# Binding a DUF433 domain with a helical minibinder

A phenylalanine stands just past the end of a helix in our target, a DUF433 domain-containing protein from unclassified Acidobacteriota. The site runs from this ring along the helix, where greasy side chains mix with charged ones, and onto nearby strands and loops. The binder has 75 residues and four helices.

Target: MSQATTTVPLSTDEAGVLRVAGTRVSLDSVIYAFLEGATPEEIAQAFPTLDLAAIYSVLGYYLQNRAEVEQYLEQRKVEREELRKEIESRFNPQGLRERLLARKNI

Starting binder: DLEEDVELFAKILDEGDKEFLAELLKSYPPDSIEGQIIAAMYKMMAELENYDEDSDEYQEVYKKAAEEIYNLLNQ

Modelled complex:
């Protein structure tokens, strides 16, 4: 029994983030919009750089590969939490006050 | 230390999105320098989603945001 294969219009960068090819729109954004109840046509309206064929291809890929895509999305959540901690360490919400106080000692 | 800031901004561009930045922004006072930098990045990322990566508009959004962030970093 042969199976048809499809090419999904996703590109990946060195960090492993999947985006719709030629755009800044992440796989995350498309899948989460779909899970919130958006139709492919509504997604196309929300993300004007995406054509409808790309959206249908991405959603079809998700529906046929749910475990793999959901594992990817879960890893993305972990990576974004780590990024948040790094940003808050570098741009501490309270750090301006402490930096101003430290300047008195110069 | 500019080098560390550039590396962090590149990581945000590679790994983040506007929803991530909107949530992050809730932790910052709206008049803080740090909060203003994050808000500028949010605006940039929200706009970049509307243009193909090879378009003139994409480049304009990126340039304007980089200039705004650079000015905030030099306060």
């Amino acid at each position: 029994m042969s199976q048809a294969t499809t090419t999904v219009p996703l590109s990946t960068d060195e960090a492993g983030v999947l985006r719709v090819a030629g755009t800044r729109v992440s796989l995350d954004s498309v899948i989460y919009a779909f899970l919130e109840g958006a139709t492919p046509e509504e997604i196309a309206q929300a993300f004007p750089t995406l054509d409808l064929a790309a959206i249908y291809s991405v959603l079809g890929y998700y529906l046929q590969n749910r475990a793999e895509v959901e594992q990817y999305l879960e890893q993305r959540k972990v990576e974004r939490e780590e990024l948040r901690k790094e940003i808050e360490s570098r741009f501490n919400p309270q750090g301006l006050r402490e930096r101003l106080l430290a300047r008195k000692n110069i | 230390d500019l080098e560390e800031d550039v590396e962090l901004f590149a990581k945000i561009l590679d790994e983040g999105d506007k929803e991530f930045l909107a949530e992050l922004l809730k932790s910052y006072p709206p008049d803080s320098i740090e909060g203003q930098i994050i808000a500028a990045m949010y605006k940039m990322m929200a706009e970049l989603e509307n243009y193909d990566e090879d378009s003139d508009e994409y480049q304009e959004v990126y340039k304007k945001a980089a200039e705004e962030i650079y000015n905030l970093l030099n306060q």

Every structure and binding effect here is a computed prediction, not a laboratory measurement. All mutations are in the binder, and each mutant is made from and compared with the working design, the best one so far.

## Acidic side chains across the interface

Mutant E34D/E49N is predicted to lower affinity sharply. Binder E34, in helix 3, lies against that phenylalanine, target F91, and forms a salt bridge with target R99. Binder E49 rests on target V25 and F47, and its backbone hydrogen-bonds to target T49. Both side chains get shorter, but the model cannot place the mutant reliably, so we cannot tell which contacts suffer. The starting binder remains the working design.

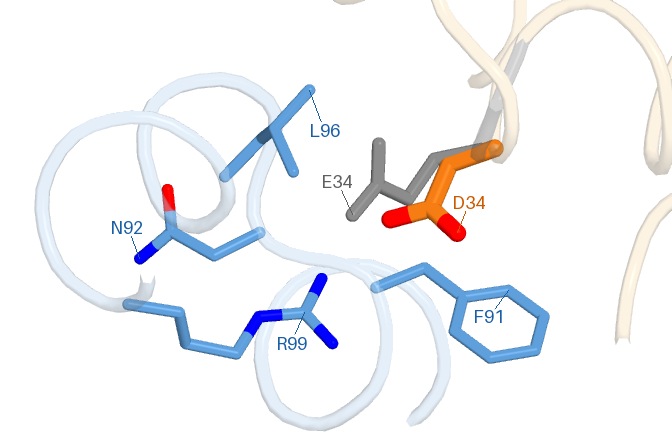
E34D, overlaid on the earlier pose, near target F91, N92 and R99, with the old side chain gray, the new one orange and target residues blue. Only one of the repeated predictions is pictured each time, with dashes for its possible hydrogen bonds; the text follows the consensus of the predictions, so the two can differ.

E4N/D5E is expected to be a worse binder than the working design. In helix 1, binder D5 forms a salt bridge with target R90, which E4 only grazes. The mutant's pose is uncertain, but removing one acid and lengthening the other may match that arginine less well.

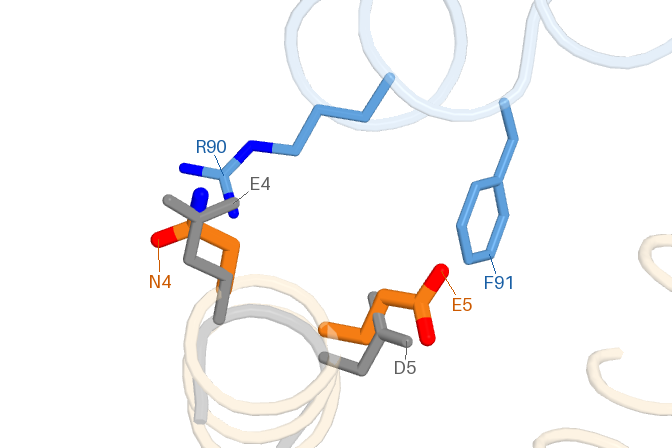
D5E and E4N beside target R90 and F91.

The binder bearing E34Q/E49R underperforms the working design by a wide predicted margin. Glutamine cannot keep the salt bridge to target R99, and arginine brings a positive charge near target R24. Either could hurt, though there is no dependable pose to check.

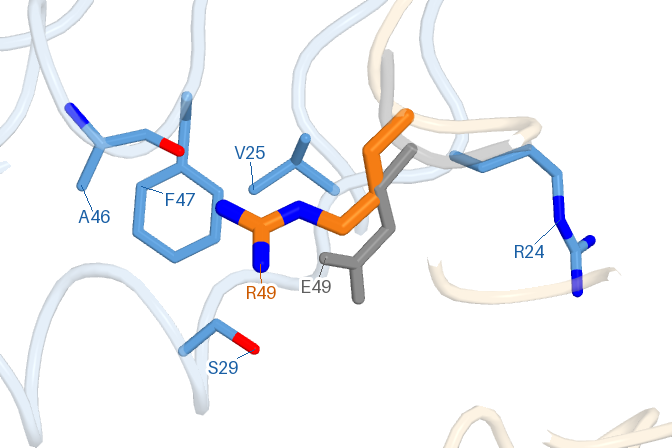
E49R, overlaid on the earlier pose, near target R24, V25 and F47.

Per the model, E19K/E34D/E53K probably impairs recognition severely. Binder E19 brushes target S29, while E53, in a loop, lies along target G22, T23 and R24 and makes a backbone-to-backbone hydrogen bond with G22. The new geometry is unresolved. Two added lysines may suit this arginine-rich site poorly, but their effect cannot be separated from that of E34D.

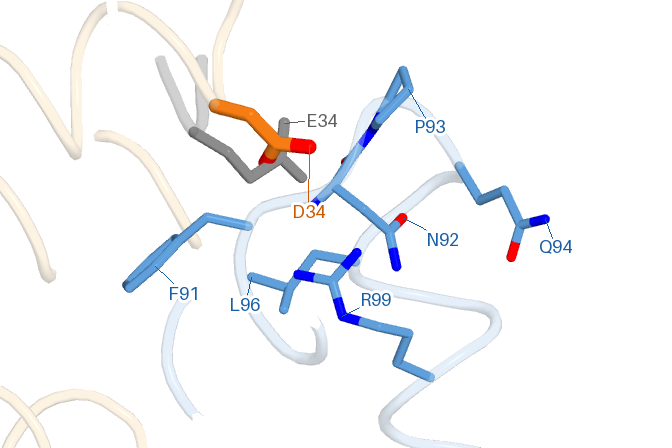
E34D near target F91, N92 and R99.

## The hydrophobic patch around target F91 and I87

In predicted binding, F9I/Y51L is a step backward. Binder F9 sits against target F91, whereas Y51, in a loop, hardly reaches target T49. Both rings become aliphatic side chains. Lost aromatic packing is a possible cause, unconfirmed by any trustworthy pose.

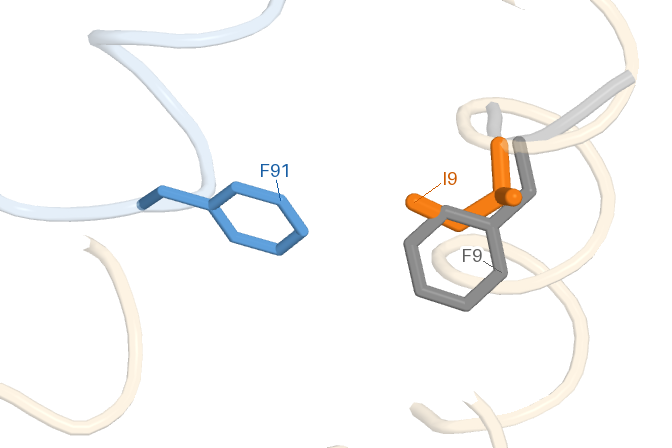
F9I beside target F91.

The binder is next altered by L13D/E34W/M45Y, and its modelled grip is greatly loosened. Binder L13 hydrogen-bonds through its backbone to target R19 and R24, and M45 skims target R24. Aspartate favors a helix less than leucine does and might disturb that backbone, while tryptophan may crowd target F91. With the pose in doubt, both ideas remain guesses.

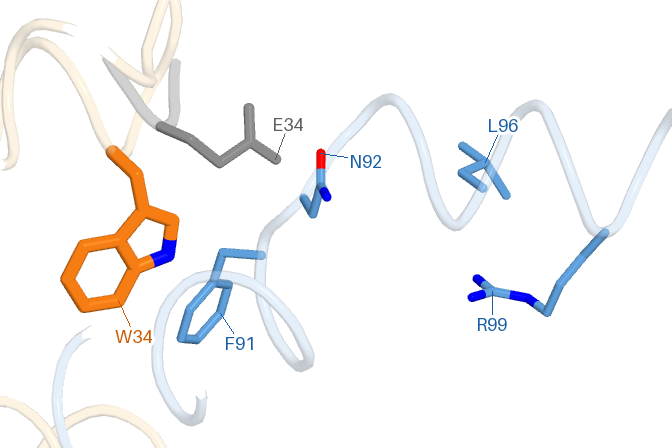
E34W near target F91, N92 and R99.

Mutant F20L/I37L/I38A is predicted to be strongly affinity-lowering. Binder F20, in helix 2, spreads over target L83 and I87 and the long side chains of target R80 and R84. Binder I37 and I38 only approach target F91 and I87, respectively. No firm pose emerges, but leucine at 20 and alanine at 38 plausibly leave the patch underfilled.

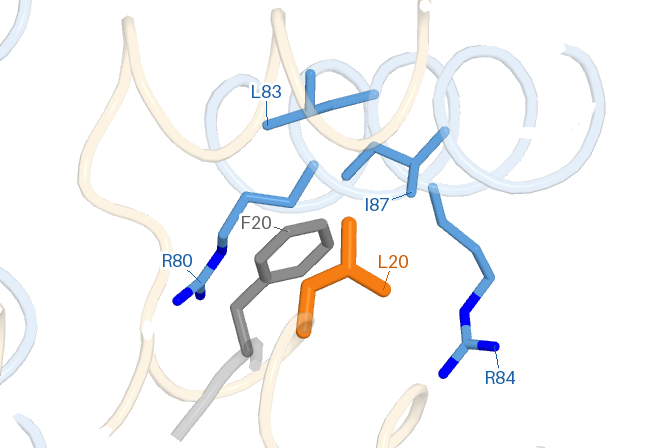
F20L, overlaid on the earlier pose, among target R80, L83, R84 and I87.

E15W/L24W is computed to bind less well than the working design. Binder E15 reaches target R76 through a backbone hydrogen bond, and L24 nestles against target R84, I87 and E88. Tryptophan may be too large for the space leucine fills, although the mutant's placement is unreliable and neither change is tested alone.

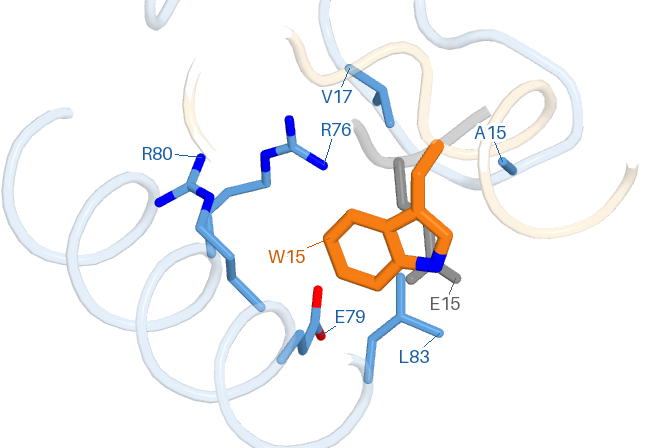
E15W near target A15, R76, E79 and L83.

The binder bearing Y28V/Y51L falls far below the working design in the predictions. Binder Y28, in the loop after helix 2, contacts target F91 and P93 and hydrogen-bonds to the F91 backbone. Valine has neither the ring nor the hydroxyl. The model settles on no pose, but since Y51L also appears in a milder loss, suspicion falls on Y28V.

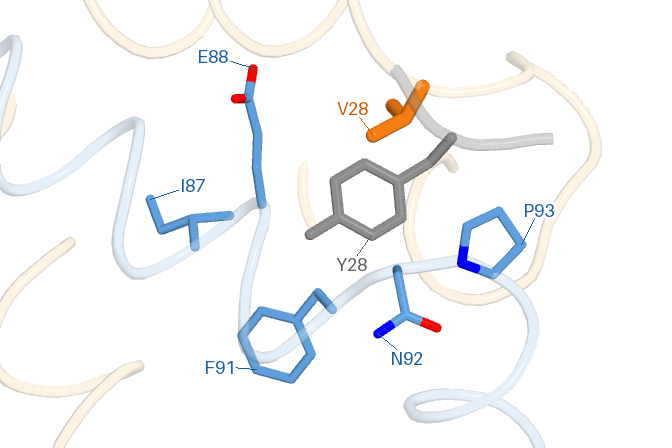
Y28V near target I87, F91 and P93.

## Helix 1 along the target helix

Per the model, E4K/F9G/D52E probably weakens recognition a great deal. Lysine puts a positive charge near target R90, and glycine removes the ring beside target F91 while making helix 1 more flexible. Binder D52 has only glancing contact with target G22 and T49. The helix 1 changes seem the likelier cause, though the complex is too uncertain to show it.

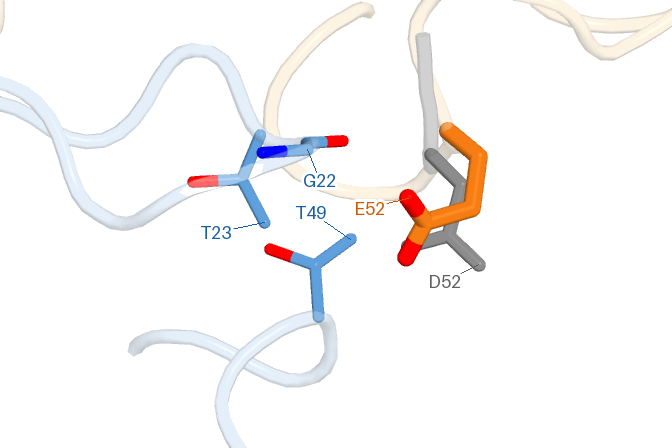
D52E, overlaid on the earlier pose, near target G22, T23 and T49.

For predicted binding, I12V/E49N is a long step backward. Binder I12 presses on target L83 and I87, and valine offers them one carbon less. Asparagine at 49 again shortens the side chain facing target V25 and F47. Without a credible pose, we can only suppose that packing thins at one or both places.

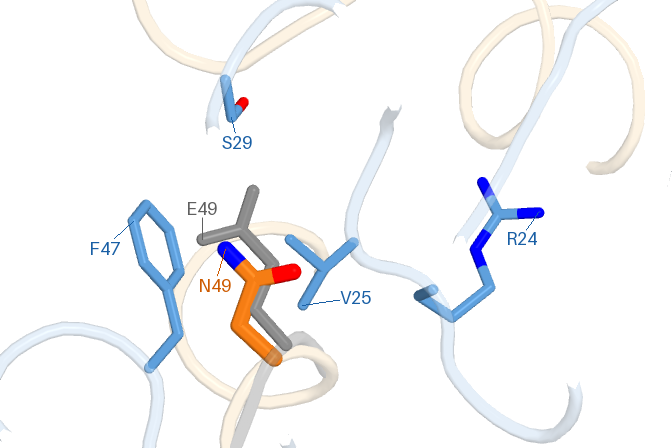
E49N, overlaid on the earlier pose, near target R24, V25 and F47.

With F9T/K11Q/E34D, the binder's computed hold becomes much weaker. Binder K11 lies across target L83 and E86 and forms a salt bridge with E86, which neutral glutamine cannot do. The side chains at 9 and 34, both facing target F91, also shrink. The mutant cannot be positioned with confidence, and the blame cannot be divided.

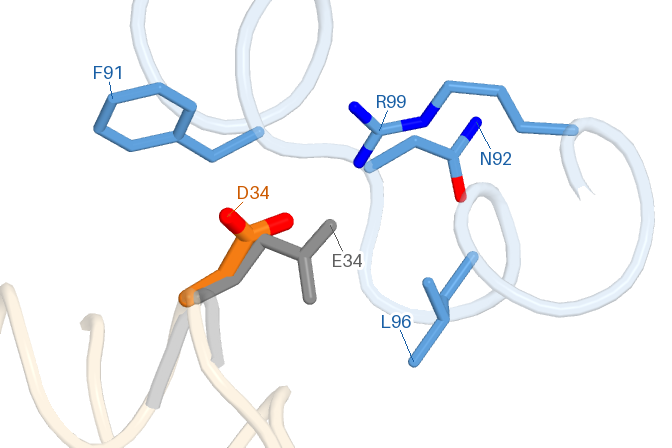
E34D, overlaid on the earlier pose, beside target F91, N92 and R99.

Mutant L8M/E23F is predicted to reduce affinity steeply. Binder L8 fits among target E86, I87 and R90, while E23 sits at the edge of target R84. Flexible methionine may fit less snugly, and phenylalanine removes an acid near an arginine. The pose is doubtful, and the old contacts do not readily explain so large a loss.

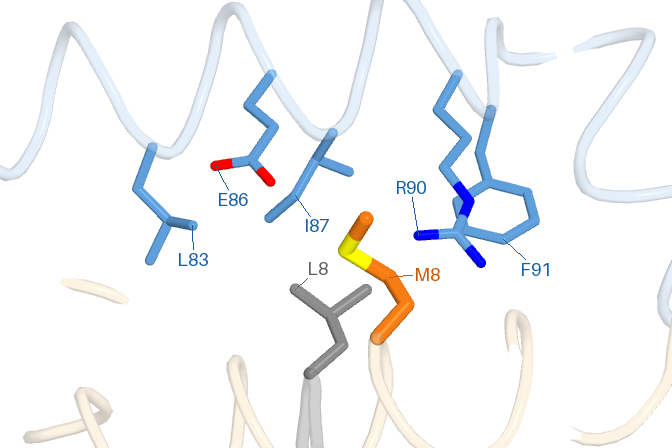
L8M among target E86, I87, R90 and F91.

## The target's loops and their neighbors

D14L/N50M/E53Q is predicted to be a far better binder than the working design, and replaces it. Binder D14 holds a negative charge close to target D13. Leucine removes that pairing, packs against target D13, E14 and A15, and keeps the backbone hydrogen bond to target R19.

Binder M50 contacts target P48, as the asparagine does. Binder Q53 keeps the backbone bond to target G22 and adds a hydrogen bond to the target T23 backbone, which suits an amide's ability to donate one. It eases off target R24, and binder L48 now packs there. Relief of charge repulsion is an attractive explanation, but the three mutations share the credit.

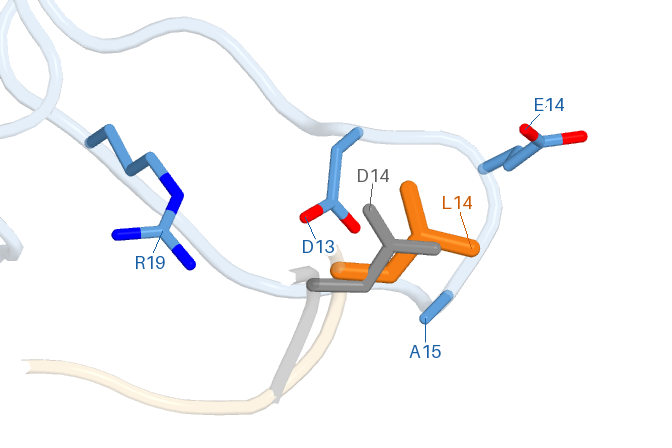
D14L beside target D13, E14, A15 and R19.

The binder bearing E4A/L13V/S27R is expected to underperform the new working design badly, and is dropped. In the working design, binder E4 now forms a salt bridge with target R90, and alanine loses it. Binder V13 keeps the backbone bond to target R24. Binder S27 hydrogen-bonds to target R84, whereas arginine sets a like charge beside R84 and pairs with target E88. Binder E49 also loses its packing on target R24. The new salt bridge apparently fails to repay these losses.

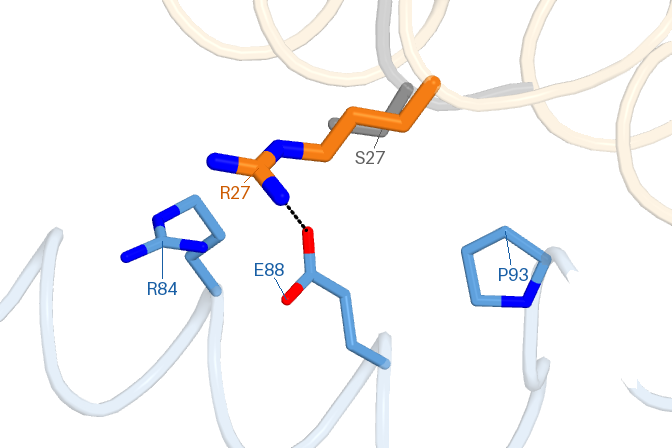
S27R near target R84, E88 and P93.

Per the model, E15Y/E34D probably enhances recognition, and it becomes the working design. Binder Y15 keeps the backbone bond to target R76 and lays its ring against target A15 and E79. Binder D34 stays on target F91, giving up the salt bridge to target R99 for a hydrogen bond to the target N92 backbone. Binder I38 takes up packing on F91 as F9 leaves it, and binder D17 loses its salt bridge to target R80.

E34D also appears in three losing mutants, so those losses may reflect its companions or the earlier background. Here, too, neither mutation is isolated.

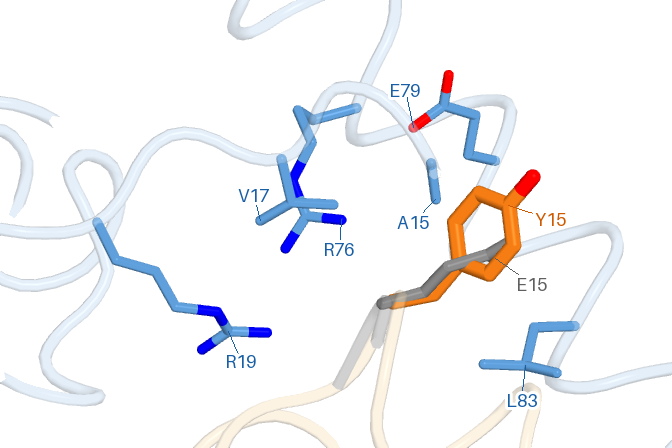
E15Y near target A15, R76 and E79.

## The interface as a whole

The best design carries D14L/E15Y/E34D/N50M/E53Q. It is predicted to bind far better than the starting binder, with a confidently modelled interface.

Final binder: DLEEDVELFAKILLYGDKEFLAELLKSYPPDSIDGQIIAAMYKMMAELEMYDQDSDEYQEVYKKAAEEIYNLLNQ

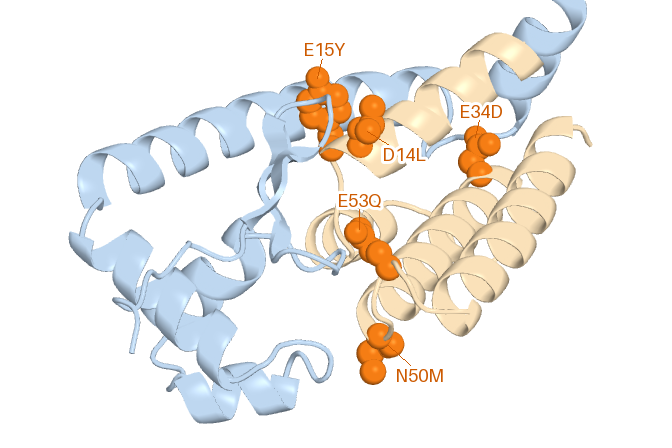
The final complex, with the target pale blue, the binder pale orange and side chains that differ from the start as orange spheres.

What does this target want? Since mutations always come in groups, each preference is an inference. The predictions favor hydrophobic cover for target L83, I87 and F91, supplied by binder L8, I12, F20, L24, I37 and I38. They also favor a tyrosine at binder 28, which both packs and hydrogen-bonds at target F91, and they accept a short acid at binder 34. Along the target helix, binder D5 complements target R90, and binder K11 complements target E86.

Near the target's loops, the predictions favor uncharged side chains: leucine at binder 14, tyrosine at 15, methionine at 50 and glutamine at 53. Binder E49 stays against target R24 and V25, and the binder backbone at 13 to 15 hydrogen-bonds to target R24, R19 and R76. The predictions argue against an acid beside target D13, positive charges beside target R24, R84 or R90, and smaller side chains at binder 12, 20 and 28.